# Reading a nanobody's interface with a solute-binding protein

The nanobody covers a patchwork of hydrophobic, polar and charged side chains on the helices, strands and loops of its target, an alphaproteobacterial protein with a solute-binding family 3/N-terminal domain.

Target: MEIARHLLPNLGVPSIQFIETEFSELLDGLTDGRWAMTTGLFITEARRERVDFSRPIWELPDGLLIRSETAADIHGYTSLAQSPTRRLGIIQDQVQHQTARRLGVPNDRISLFNTYEAAAHAVRAGTIDAYASVALAHRGHLALNPDPYLTVVEVPSTEKPPERGGFAFAKTDASLRQAVDTALTAFVNTPPHHALAARFGFSLPA

Starting nanobody: DVQLQASGGGSVQAGGSLRLSCVASQNIILFDFMGWYRQVPGSQRERVALISILVQQLAGSVEGRFTISRDNAKNSIYLQMNNLKPEDSAVYYCRANNDDDYWGQGTQVTVSS

Backbone model:
Amino acid sequence: MEIARHLLPNLGVPSIQFIETEFSELLDGLTDGRWAMTTGLFITEARRERVDFSRPIWELPDGLLIRSETAADIHGYTSLAQSPTRRLGIIQDQVQHQTARRLGVPNDRISLFNTYEAAAHAVRAGTIDAYASVALAHRGHLALNPDPYLTVVEVPSTEKPPERGGFAFAKTDASLRQAVDTALTAFVNTPPHHALAARFGFSLPA
Amino acid sequence: DVQLQASGGGSVQAGGSLRLSCVASQNIILFDFMGWYRQVPGSQRERVALISILVQQLAGSVEGRFTISRDNAKNSIYLQMNNLKPEDSAVYYCRANNDDDYWGQGTQVTVSS
């Protein structure tokens, strides 16, 4: 709970207990009063029916792996849809297929792959122009396999809102959630927040 | 439908090392948590390690000896097990959670004294 360790002393809370539990108990323990706040979880509408969340503490935007020479031309799914010839690779059965289709990328310009390595190779070889995944996956790949001829373009949030994570709270505990939100506002974009994002490899919320 | 495939188990002398791998059939970044659990016959499964966007946590009994990591491009998590003890002998399972709960098939780890 690295972000919590930076935030909670500033809230005036007299003590902090960290409770280890199973994932399946996290939301139940909030509603049962066994704890006041969870670790960061993905924010979903289904979960919002049971609990409230802090403001987002991380974002996971989609990203396109492209050849560096095409970076001026490829800005997201929409630029691929508007191109008469650009081809897009996607791993079979991943959500990026639905997203690309919704944003107008024609099915006859989408190639499906079974592995990251096959799709990345196809970008490098020029048989496709972009490979859509979560940007974090592409950045992790390039960190382990540097290649100056490849780069990552983040998909704009206006095309696809990124998946977001936040701390969860019981719906009956609005005062603690609001206090944490205030502390997060002071923490976001600080050097400690950037250090955590770099250390764990996630994008910072706006 | 998500499938998790665990591998890397085997037999080793006490003090040795093993590396377990778990490959998911979909993008692991989108799970809230992944982790490793172990079970000896006649006991409940116990959590060994947990990993998420912000959390890497080891059980106290393995802290300092085991390390959990992830490779988002390969849709994999790993458990590096160093300085293995006979007490670490178990079937190791990987697990992934979002609103659904997924378990891999186990891989046997056997540590002889």

All structures and outcomes here are computed, with no measured affinities behind them. Numbering is sequential along each chain, not by an antibody scheme. Edited residues are the binder's, and their partners are the target's. The reference is the best design so far, initially the starting nanobody.

## F31L and D32N

In CDR1, F31 grazes F42. D32 packs against F23, L41 and F42, hydrogen-bonds to the F42 backbone and forms a salt bridge with target R47. What follows from these edits?

Result: They are predicted to be highly damaging, leaving no reliable pose. Losing the charge at 32 is a plausible cause.

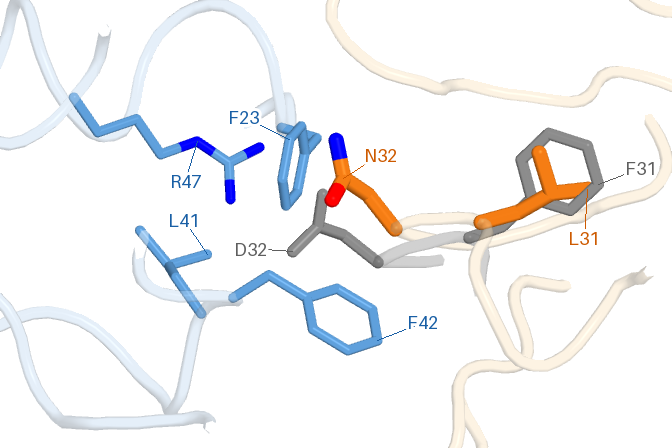
D32N and F31L near F23, L41, F42 and R47, with old side chains gray, new ones orange and target residues blue. Throughout, dashed lines are the polar contacts of just the one model drawn; the discussion ignores those that don't recur across predictions.

## N27Y and N98S

N27 in CDR1 brushes Q94, S133 and V134, while N98 in CDR3 brushes F23 and target R47. How do tyrosine and serine fare?

Result: Predicted affinity is about unchanged, so the reference stays. Y27 hydrogen-bonds to Q94, Q96 and S133, and S98 remains peripheral. Added contacts need not bring a gain.

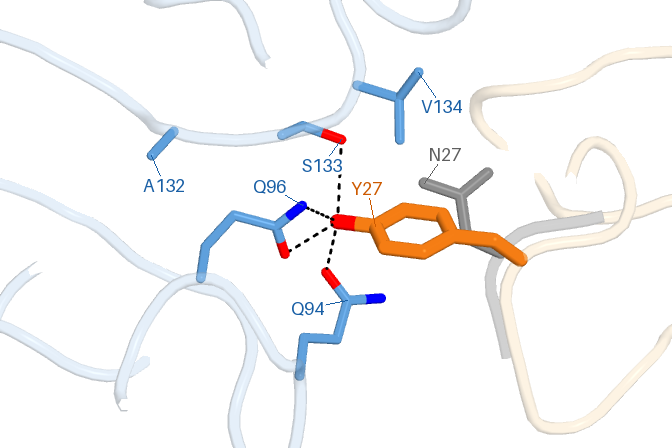
N27Y beside target Q94, Q96, S133 and V134.

## D32N and L54Y

D32 pairs with target R47, and L54 in CDR2 nestles against I3, I57, W58 and F202. What does changing both do?

Result: The design is predicted to bind far worse, with no convincing pose. D32N again falls under suspicion, though tyrosine could also crowd its hydrophobic neighbors.

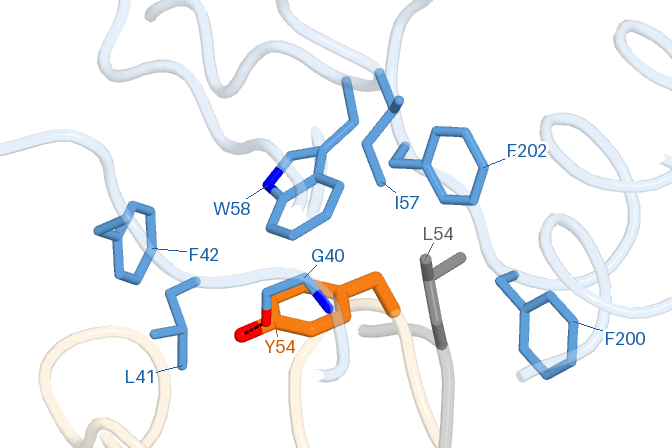
L54Y among target I57, W58, F200 and F202.

## I29Y and I53M

I29 in CDR1 contacts L60, V134, L136 and A137. I53 in CDR2 contacts W58, L60 and F202. How do an aromatic ring and a flexible chain compare?

Result: Predicted affinity increases, making this the reference. Y29 rests on L60 and V134, M53 keeps isoleucine's partners, and binder N27 gains a hydrogen bond to Q94. Unbranched methionine may fit more easily, but neither edit is tested alone.

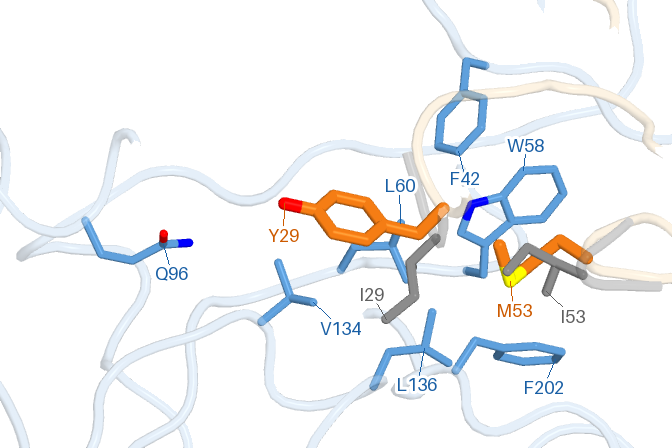
I53M and I29Y near target W58, L60, V134 and F202.

## D32P, F33Y and R95L

D32 bonds to F42 and target R47, F33 in CDR1 lies against F23 and T39, and R95 in CDR3 pairs with E22. What is the combined effect?

Result: The edits are predicted to destabilize the complex severely, and no dependable pose emerges. Removing both salt bridges probably contributes, and proline may distort CDR1.

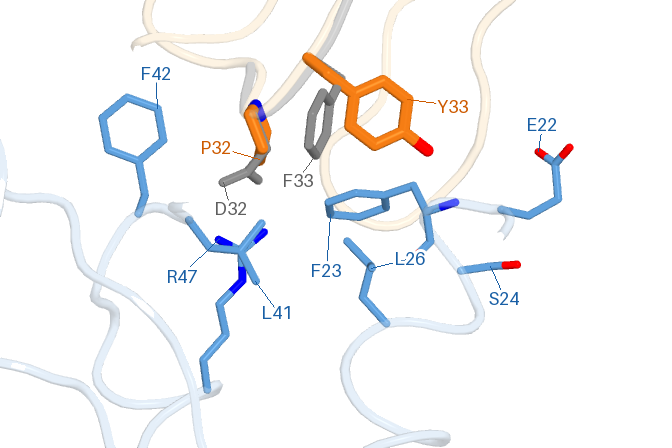
D32P and F33Y, overlaid on the earlier design's pose, near target F23, L41, F42 and R47.

## Y29R, F33Y and L54V

Y29 touches L60 and V134, F33 touches F23 and T39, and L54 reaches I3, I57, W58 and F202. Where do these edits lead?

Result: Predicted affinity decreases sharply. R29 forms a salt bridge with E163 but sits near positively charged K160. Y33 hydrogen-bonds to T39, while V54 loses I3 and I57. Charge repulsion and thinner packing may outweigh the new bonds.

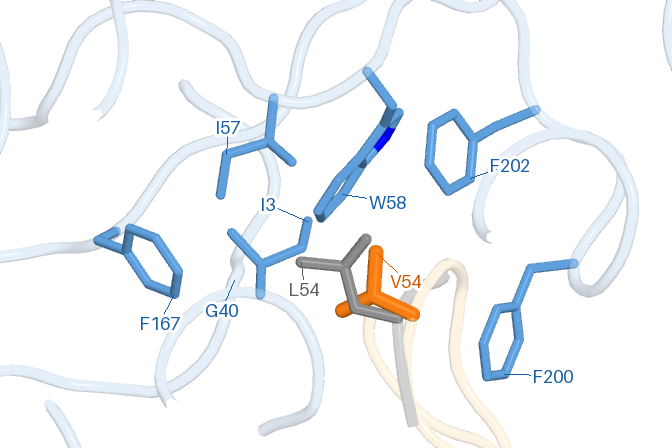
L54V among target I3, I57, W58 and F202.

## L54G and N98P

L54 occupies the hydrophobic patch around W58, while N98 scarcely meets the target. What do glycine and proline do here?

Result: This pair is predicted to be very damaging, and the pose becomes uncertain. Glycine presumably leaves the patch unfilled, although proline could also disturb CDR3.

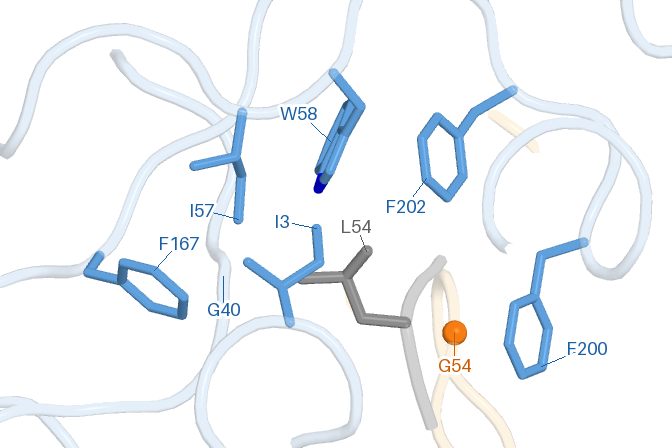
L54G beside target I3, I57, W58 and F202.

## Y29L and V55I

Y29 lies on L60 and V134, and V55 in CDR2 skims M1, T39 and F200. How do these aliphatic replacements compare?

Result: They are predicted to be tolerated, without displacing the reference. L29 contacts V134, L136 and A137, and I55 packs on T39. Position 29 apparently accepts different hydrophobic shapes.

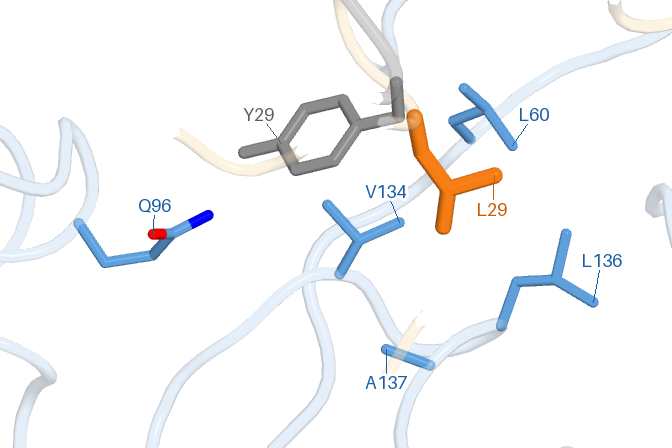
Y29L near target L60, V134, L136 and A137.

## M53Y and V55W

M53 sits against W58, L60 and F202, while V55 makes only glancing contact. What happens with large aromatics at both?

Result: The nanobody is predicted to bind much worse. Y53 gains F42 and L136 but loses F202, and W55 hydrogen-bonds to T39. Binder D32 loses L41 and binder Q56 loses F200, suggesting that the bulk shifts neighboring residues.

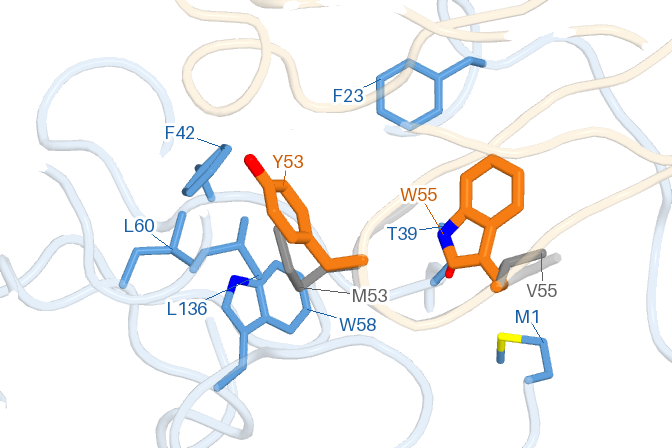
M53Y and V55W near target T39, F42, W58 and L60.

## N97L and D99F

In CDR3, N97 leans on F23 and D99 forms a salt bridge with target R47. What comes of making both hydrophobic?

Result: Predicted affinity decreases steeply, and no trustworthy pose is found. The missing acid beside target R47 is a likely contributor.

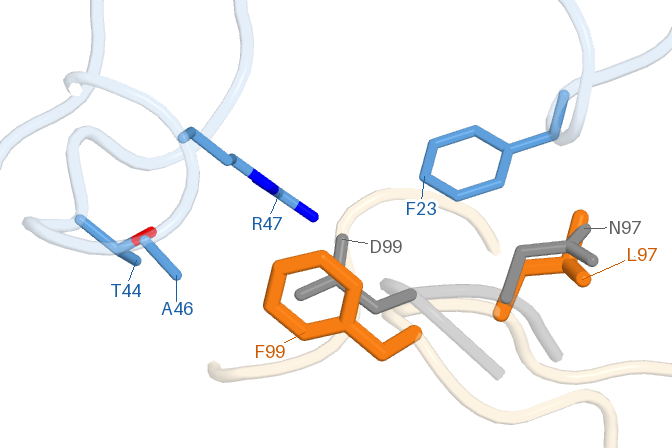
D99F and N97L near target F23 and R47.

## D32M and M53V

D32 engages F23, L41, F42 and target R47, while M53 covers W58, L60 and F202. How does the complex respond?

Result: The changes are predicted to destabilize it greatly, leaving its arrangement unresolved. Methionine cannot replace the salt bridge, and valine may be too short.

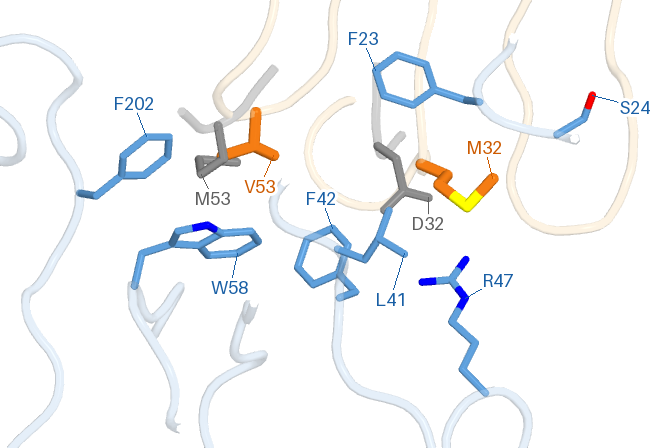
D32M and M53V near target F23, F42, R47 and W58.

## Y29H and F31Y

Y29 contacts L60 and V134, and F31 just reaches F42. What does exchanging these rings do?

Result: The exchange is predicted to be neutral, and the reference stands. Both new residues keep the old contacts, which probably explains the similar outcome.

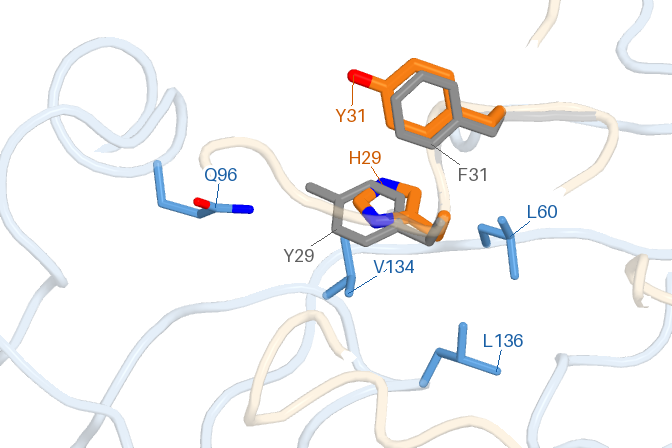
Y29H and F31Y with target L60, Q96, V134 and L136.

## F33R and V55F

F33 packs against F23 and T39, and V55 lightly touches M1, T39 and F200. What follows when one position loses a ring and the other gains one?

Result: The pair is predicted to be advantageous and becomes the reference. R33 keeps F23, while F55 settles on T39. The new ring may take over that contact, though the contacts alone do not explain the gain.

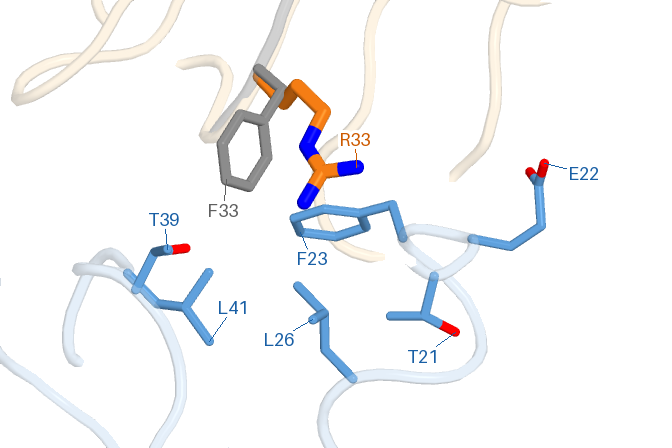
F33R near target E22, F23 and T39.

## N27I, L30V and D32Y

In CDR1, N27 hydrogen-bonds to Q94, L30 grazes F42 and E163, and D32 pairs with target R47. How does the rewritten loop fare?

Result: It is predicted to bind far worse, with no credible pose. Lost polar bonds, particularly those of D32, may be responsible.

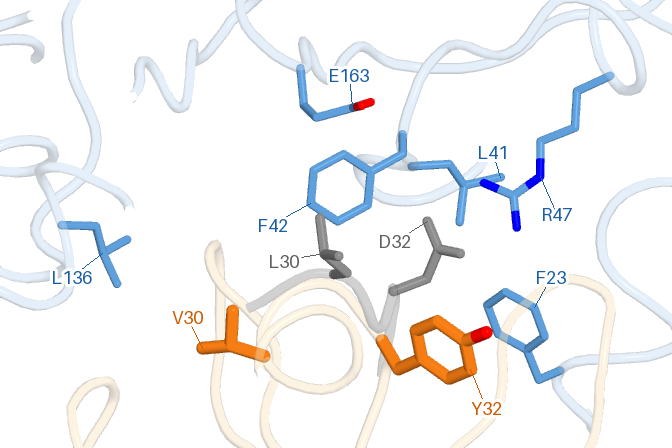
D32Y and L30V, overlaid on the earlier design's pose, near target F42, R47 and E163.

## Y29I, D32F and R33K

Y29 meets L60 and V134, D32 bonds to F42 and target R47, and R33 rests on F23. What does this combination yield?

Result: Predicted affinity decreases drastically, and the binder cannot be placed with confidence. Isoleucine served at 29 originally and lysine preserves the charge at 33, so D32F is the leading suspect.

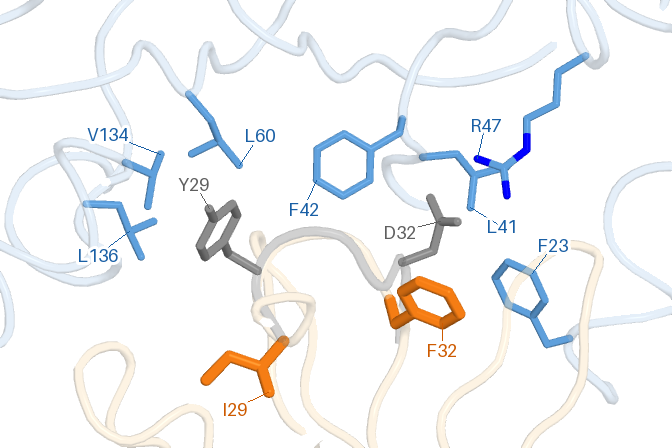
D32F and Y29I, overlaid on the earlier design's pose, near target F42, R47, L60 and V134.

## F31M, L54M and Q56I

F31 brushes F42, and L54 contacts I3, I57, W58 and F202. Q56 in CDR2 has no consistent partner. What changes with these edits?

Result: They are predicted to stabilize the complex, and this design becomes the reference. M31 stays peripheral, M54 trades F202 for F167, and I56 packs on F200. Broader hydrophobic coverage by CDR2 is a likely reason.

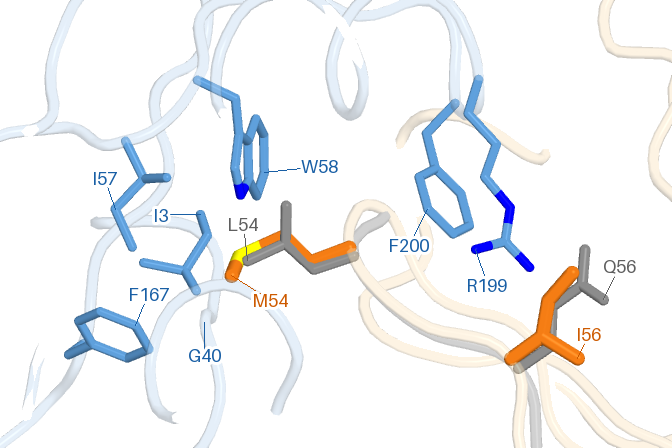
L54M and Q56I among target I3, W58, F167 and F200.

## Y29T and D99E

Y29 now covers L60, V134 and L136, while D99 pairs with target R47. How do a smaller residue and a longer acid compare?

Result: The design is predicted to bind worse and is not kept. E99 preserves the salt bridge and hydrogen-bonds to T44, but T29 hardly reaches the patch, and binder N27 loses its bond to Q94. Reduced packing at 29 may explain the decline.

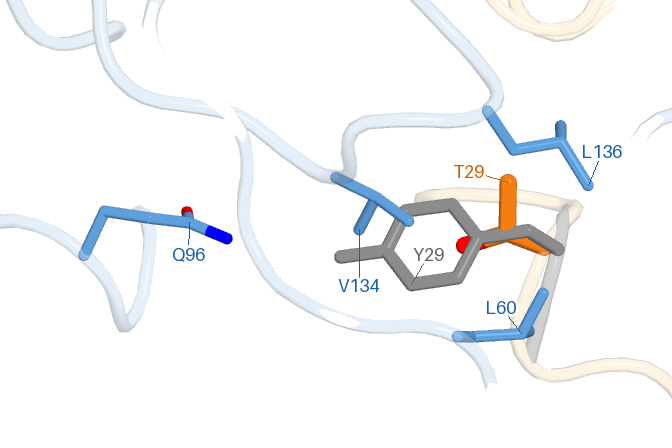
Y29T near target L60, V134 and L136.

## What this target wants

The best design carries I29Y, F31M, F33R, I53M, L54M, V55F and Q56I. It is predicted to bind far better than the start, with moderate confidence in the modelled interface.

Final nanobody: DVQLQASGGGSVQAGGSLRLSCVASQNIYLMDRMGWYRQVPGSQRERVALISMMFIQLAGSVEGRFTISRDNAKNSIYLQMNNLKPEDSAVYYCRANNDDDYWGQGTQVTVSS

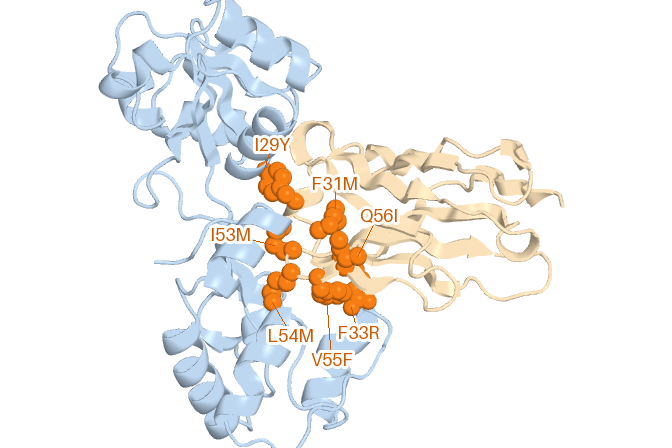
The final complex, with the target pale blue, the binder pale orange and side chains that differ from the start as orange spheres.

The predictions favor keeping the binder's charged contacts: D32 and D99 with target R47, R95 with E22, and framework R47 with E20. Every design replacing D32 loses a reliable pose, although each carries other edits too.

They also favor flexible hydrophobic residues at 53 and 54 against the W58 patch, phenylalanine at 55 on T39 and isoleucine at 56 on F200. Position 29 suits a ring or a sizable aliphatic chain over V134, and arginine fits at 33 against F23. Position 31 appears permissive.

Because edits come in groups, the warnings are inferences. The predictions argue against removing the salt bridges, shortening 53 or 54, pairing tyrosine at 53 with tryptophan at 55, and placing threonine or arginine at 29.